Interviewer: The target is a GNAT family acetyltransferase from Eubacteriales, possibly just one domain of it: MVKREDLYGIAYYKKAVYYGSTKPDLRFRIAWNKKDDTLEAAVWKEPYCYDVTPEEEIERKVFSANDEGLCQITDWINEKAN

The starting binder is a nanobody: QVQLVESGGGSVQPGESLRLSCQASGRASSLKYRAWYRQAPGKQRELVARISSSDVTLYGDSAWGRFTISRDNTRNTVYLQMTSLNVEDTAVYYCNGIIYSDDDGHYEEDYWGRGTQVTVSS

Predicted complex (target, then binder):
């Protein structure tokens, strides 16, 4: 299970893209879209990294670029890890 | 009290691999997060990889796809497996740990190793 505290605060995402993983086989990417001031979360399954995973295997969702959005990303990641 | 000791640094050529180790002693089983940070000359310290007690991982953009953090709880050790190294990976790599100072996690203590040098040069 991913906890909100595992994802850092919003200031981190406004500086860099972060990648992560959670059991059993879910990988995720969280990136700030500066133009829209939103967070894009992407999830996919092992074994490949983001850049080589087929697009049809990657699911994406857009959230507010704030703490509430990161909380929602946490919940969404945990839904997809099942 | 937690002490963190890094090892495995050294000089390598571009394209080669290194495995860093960070052994924790003391109250190591109470660590909430274990992490690797790095600092290149003239740059700010940046996250390389972090792992939670539940094996949730997080990577900085420069490390993603090439570096892997892992944990061996029986040895109280975390590893950073670095592959496809390039000259931009030259830095001092620091082990970091966060411990809860109470059972509820309201108080956190932050511990750092002294660092291990990784140099990538042709």
């Amino acid at each position: 299970m991913v906890k909100r505290e595992d994802l850092y605060g919003i200031a981190y995402y406004k500086k860099a893209v972060y990648y992560g993983s959670t059991k059993p086989d879910l990988r995720f990417r969280i990136a700030w879209n500066k133009k829209d001031d939103t967070l894009e979360a992407a999830v996919w399954k092992e074994p490949y990294c983001y850049d080589v995973t087929p697009e049809e295997e990657i699911e994406r969702k857009v959230f507010s670029a704030n703490d509430e959005g990161l909380c929602q990303i946490t919940d969404w990641i945990n839904e997809k890890a099942n | 009290q937690v002490q963190l000791v890094e090892s495995g640094g050294g000089s390598v050529q571009p394209g080669e691999s290194l495995r860093l180790s960070c052994q924790a002693s003391g109250r190591a089983s109470s660590l909430k997060y274990r992490a690797w940070y790095r600092q290149a000359p003239g740059k700010q310290r940046e996250l390389v990889a972090r792992i939670s007690s539940s094996d949730v991982t997080l990577y900085g953009d420069s490390a993603w796809g090439r570096f892997t953090i892992s944990r061996d709880n029986t040895r109280n050790t975390v590893y950073l497996q670095m592959t496809s190294l390039n000259v931009e990976d030259t830095a001092v790599y620091y082990c970091n740990g966060i411990i809860y100072s109470d059972d509820d996690g309201h108080y956190e203590e932050d511990y750092w190793g002294r660092g291990t040098q990784v140099t990538v040069s042709s």

With residues numbered sequentially along each chain, where does it sit?

Designer: Its CDR2 pairs backbone to backbone with the target strand carrying Tyr19 and Ser21, while CDR1 meets the target's acidic Glu5 and Asp6. Framework residues rest against nearby aromatic rings. All structures and outcomes here are computed, and none has been tested experimentally.

Interviewer: Each round alters the best design so far, the parent. What do D55E and V56N do?

Designer: The pair ranks far lower, with no reliable pose. The parent's Asp55 forms a salt bridge with target Lys23, and its Val56 packs against target Val2 and Asp6. Lengthening the acid or making the valine polar could each be responsible.

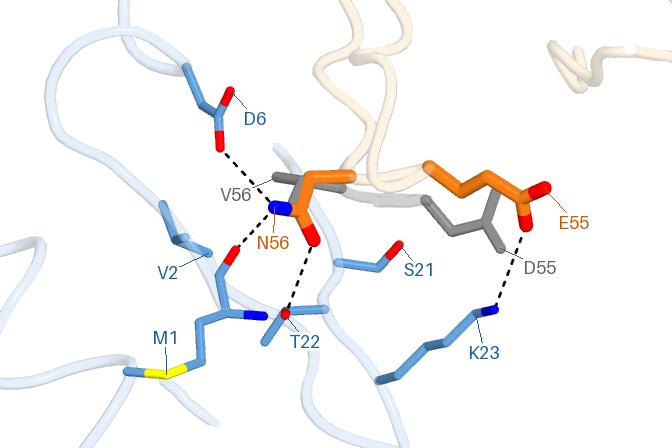
V56N and D55E near target Val2, Asp6 and Lys23, with old side chains gray, new ones orange and target residues blue. Here and below, any dashes link polar atoms that lie close in one sampled model; the discussion ignores those that don't recur across predictions.

Interviewer: And D55E with S52F?

Designer: The predicted effect is strongly negative, and the pose is again uncertain. Binder Ser52 only grazes target Asp6, where a phenyl ring may not fit. Both rounds share Glu55, which makes it suspect without isolating it.

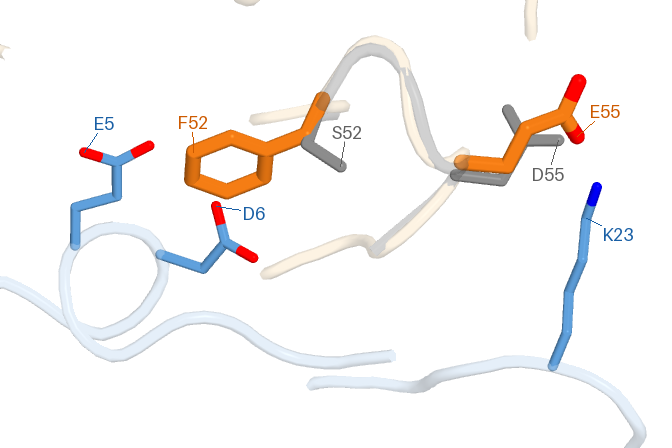
S52F and D55E near target Glu5, Asp6 and Lys23.

Interviewer: What about Y33H and L58I?

Designer: They are inferior by the score, and the binder cannot be placed confidently. Its Tyr33 hydrogen-bonds to target Asp6 and the Glu5 and Asp6 backbone, while its Leu58 packs against target Tyr8 and Phe28. Histidine's shorter reach or isoleucine's branching might disturb these contacts.

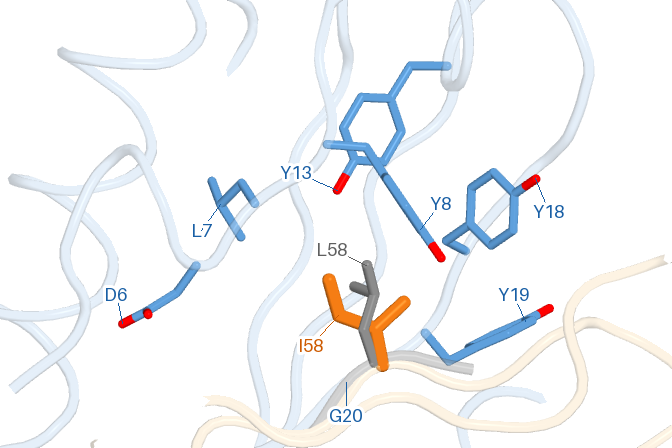
L58I near target Tyr8 and Tyr18.

Interviewer: How does R50Y fare?

Designer: Predicted affinity falls, and no dependable pose emerges. Binder Arg50 donates a hydrogen bond to the target's Asp6 backbone and lies against Tyr8. A rigid, neutral ring probably cannot do both.

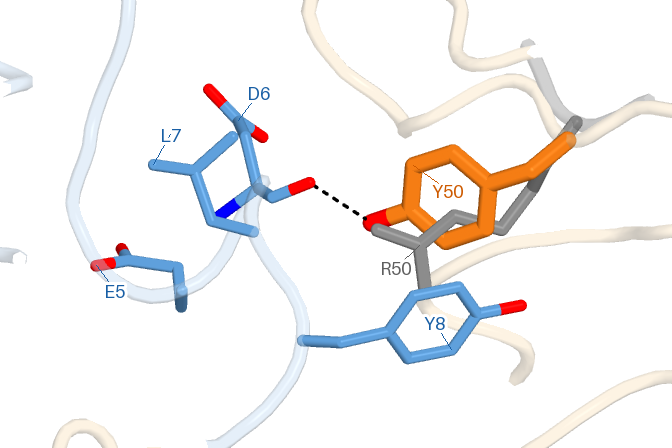
R50Y near target Asp6 and Tyr8.

Interviewer: Suppose the substitutions are S52D and S54V.

Designer: They are predicted to be very harmful, leaving the placement unresolved. These binder serines only brush target Asp6 and Lys23, respectively, so lost contacts explain little. Putting an acid beside Asp6 may cause repulsion.

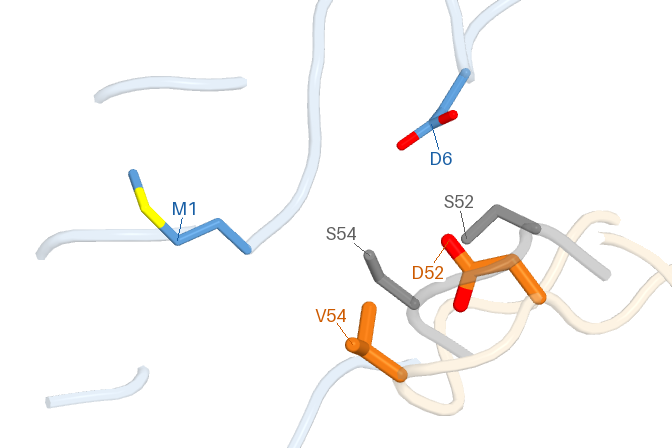
S52D and S54V near target Met1 and Asp6.

Interviewer: What happens with Y59L and D104N?

Designer: This design ranks higher and becomes the parent. Binder Leu59 keeps the tyrosine's backbone hydrogen bond with target Tyr19, and position 104 has no lasting contact before or after. The contacts don't explain the gain.

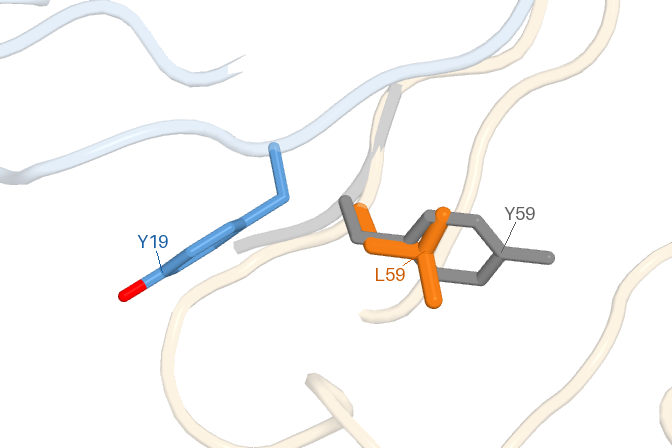
Y59L beside target Tyr19.

Interviewer: And Y100R, in CDR3?

Designer: Predicted affinity rises, so it is carried forward. The old tyrosine skims target Glu5, and the arginine makes no steady contact. Elsewhere, binder Lys32 now packs against Glu5, and binder Arg50 hydrogen-bonds to target Tyr8 and Tyr18. The binder's Leu47 leaves those rings, and its Tyr33 loses the bond to Asp6's backbone. The benefit may be indirect, or reflect positive charge near an acidic patch.

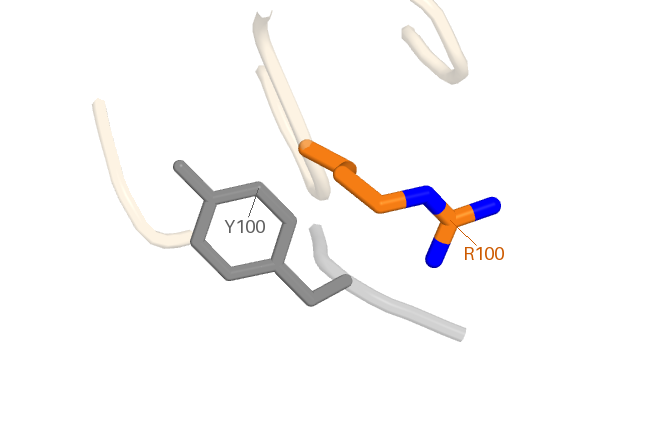
Y100R, with no target residue close enough to draw.

Interviewer: What comes of D55A and L58H?

Designer: Together they are predicted to be harmless but no better, so the parent stays. Binder Ala55 still touches target Lys23, without the salt bridge. Where binder Leu58 packs against target Tyr8 and Tyr18, histidine also reaches Tyr12 and hydrogen-bonds to Tyr8 and Tyr12. Gains and losses may cancel.

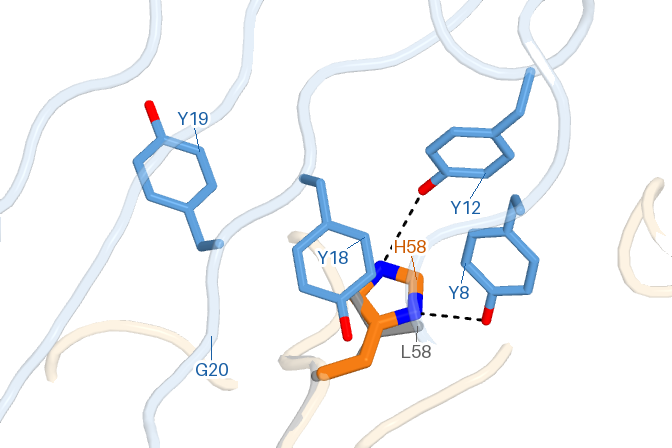
L58H among target Tyr8, Tyr12 and Tyr18.

Interviewer: How about T57E?

Designer: It ranks lower. Binder Thr57 pairs backbones with target Ser21 and makes further hydrogen bonds to that residue's side chain and backbone. Glutamate loses the extra backbone bond, probably because it lacks threonine's hydroxyl donor.

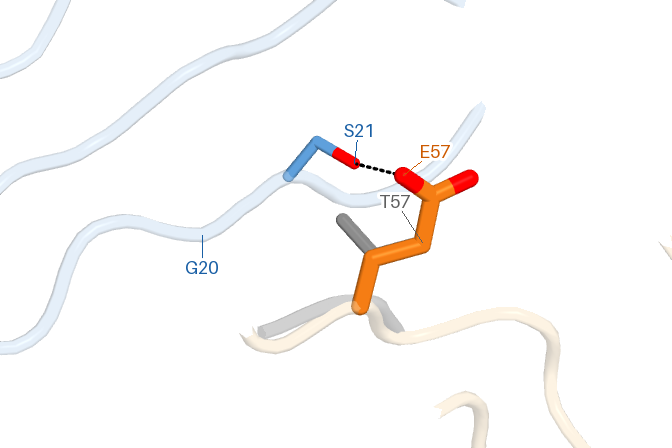
T57E beside target Gly20 and Ser21.

Interviewer: And R50G with S54P?

Designer: Predicted affinity falls sharply, with no trustworthy pose. Glycine removes the binder side chain linking target Asp6, Tyr8 and Tyr18. Binder Ser54 has only glancing contact with target Met1 and Lys3, but proline could also distort the loop.

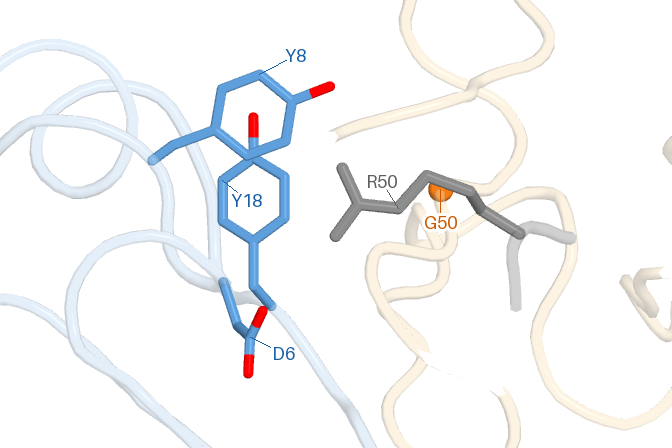
R50G near target Asp6, Tyr8 and Tyr18.

Interviewer: What if L59Y restores the original tyrosine?

Designer: The predicted effect is negative, which shows that leucine itself helps in this parent. The backbone bond with target Tyr19 survives, and binder Leu47 returns to target Tyr8 and Tyr18. However, binder Arg50 loses its hydrogen bonds to those tyrosines, and binder Trp64 leaves target Tyr50. The smaller leucine may let its neighbors settle better.

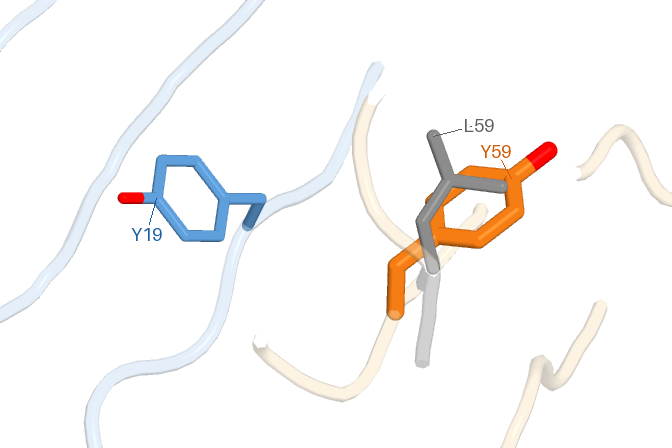
L59Y beside target Tyr19.

Interviewer: What do Y33H and D103G give?

Designer: A design far inferior by the score, whose position is uncertain. Binder Tyr33 engages target Glu5 and Asp6, while binder Asp103 hydrogen-bonds to the backbone of target Gly9. Histidine may fall short, and glycine may loosen CDR3.

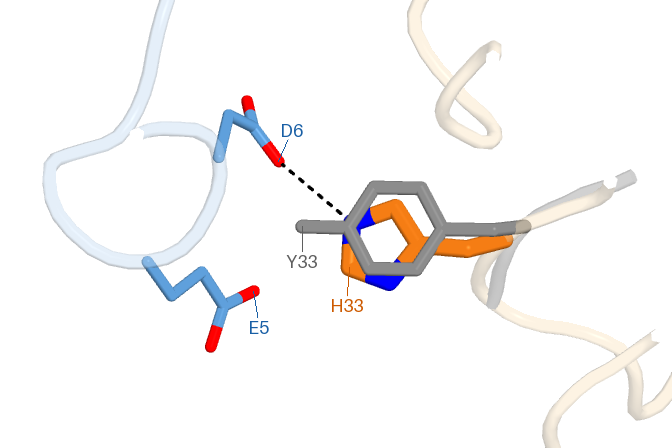
Y33H beside target Glu5 and Asp6.

Interviewer: And K32R together with T57E?

Designer: They rank much lower. Binder Arg32 keeps lysine's salt bridge with target Glu5 but loses the packing. Binder Glu57 again drops a bond to target Ser21, and binder Arg50 releases target Tyr8 and Tyr18. The fall exceeds that of T57E alone, suggesting arginine adds a cost.

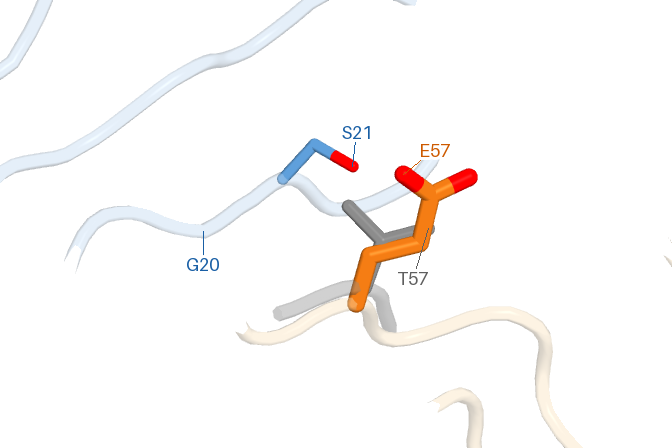
T57E near target Gly20 and Ser21.

Interviewer: How do K32N and L58M compare with the parent?

Designer: They are predicted to be highly harmful. Binder Met58 extends leucine's packing to target Tyr12, but the short, neutral Asn32 loses target Glu5 altogether. Binder Asp103 also loses its backbone pairing with target Gly9. The missing salt bridge is a plausible cause, though it isn't isolated.

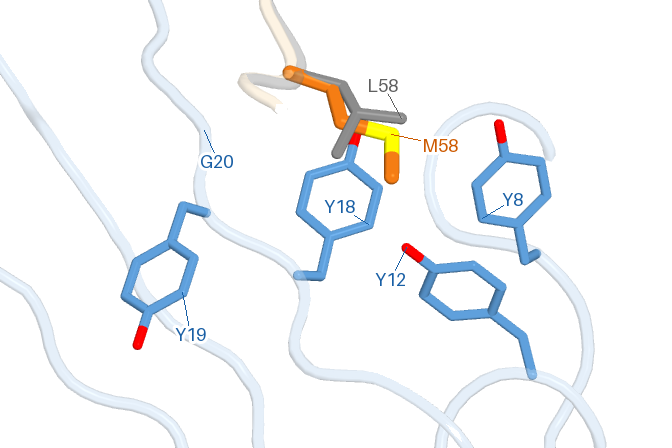
L58M among target Tyr8, Tyr12 and Tyr18.

Interviewer: What about T57Y and L58T?

Designer: Predicted affinity falls steeply, and no clear pose remains. Tyrosine probably cannot reproduce binder Thr57's close bonds to target Ser21, and threonine at 58 offers less surface than leucine to target Tyr8 and Tyr18.

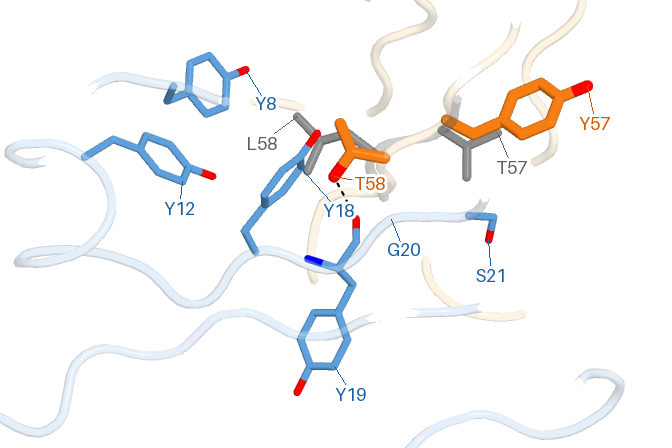
T57Y and L58T near target Tyr8, Tyr18 and Ser21.

Interviewer: And K32R with V56R?

Designer: The predicted effect is heavily negative, with the binder's placement in doubt. Its Lys32 pairs with target Glu5, and its compact Val56 sits against target Val2 and Asp6. A long, charged side chain may be hard to fit at 56, though either arginine could contribute.

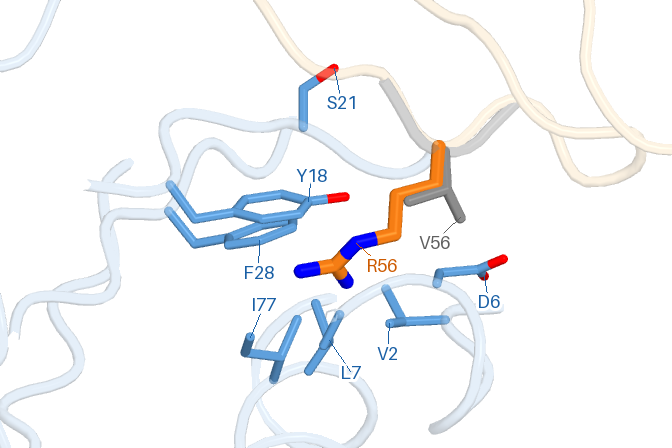
V56R near target Val2, Asp6 and Phe28.

Interviewer: What do L58R and N104M do?

Designer: They are superior by the score, and both are kept. Binder Arg58 retains leucine's packing on target Tyr18 and adds hydrogen bonds to Tyr12 and the Val17 backbone. Binder Asn104 only brushes target Tyr8 and Ala11, whereas methionine packs against Ala11 and Tyr12. The binder's Thr57 gains a bond to target Tyr18 as its Arg50 loses one. Either substitution could supply the gain.

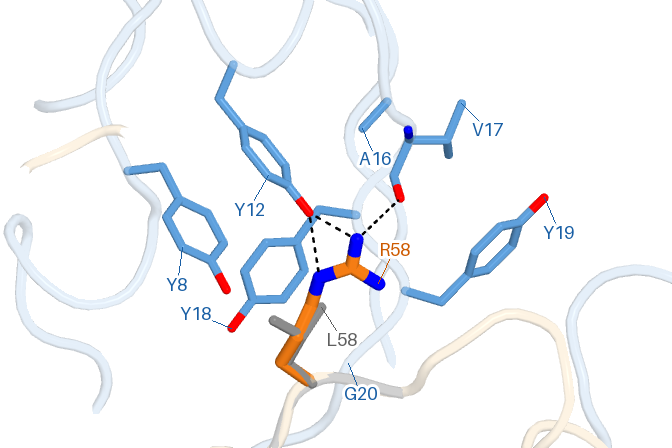
L58R near target Tyr12, Val17 and Tyr18.

Interviewer: Which design is best overall?

Designer: That one, carrying L58R, Y59L, Y100R and D104M relative to the start. It ranks far higher than the starting nanobody, and its predicted interface is confident.

Its sequence is: QVQLVESGGGSVQPGESLRLSCQASGRASSLKYRAWYRQAPGKQRELVARISSSDVTRLGDSAWGRFTISRDNTRNTVYLQMTSLNVEDTAVYYCNGIIRSDDMGHYEEDYWGRGTQVTVSS

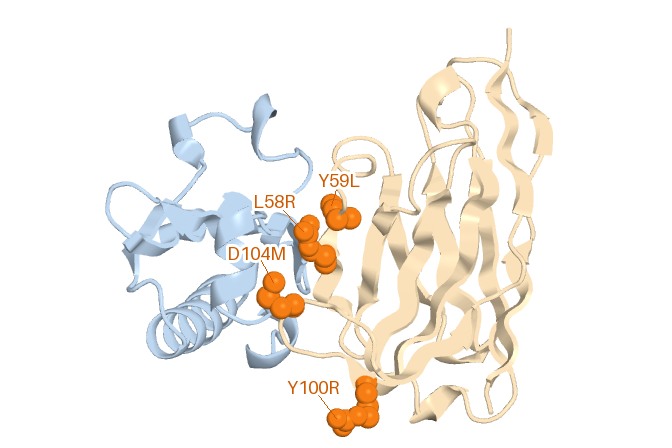
The final complex, with the target pale blue, the binder pale orange and side chains changed from the start as orange spheres.

Interviewer: So what does this target want from a binder?

Designer: The predictions favor a CDR2 paired along the target strand, with the binder's Thr57 offering a small hydroxyl to target Ser21 and leucine rather than tyrosine at 59. They favor binder Arg50 bridging target Asp6 and Tyr8, and arginine at 100 despite its lack of steady contact.

Other preferences rest on paired substitutions and are less certain. Target Glu5 and Asp6 appear to suit the binder's Lys32, Tyr33 and compact, nonpolar Val56. Around target Tyr12, the best design uses a long hydrogen-bond donor at binder position 58 and a flexible hydrophobic side chain at 104, with Asp103 holding target Gly9. The salt bridge from binder Asp55 looks negotiable.

In the binder, the predictions argue against glutamate at 57 and tyrosine at 50. More tentatively, they disfavor glutamate at 55, histidine at 33, and replacing Lys32, Val56 or the serines at 52 and 54.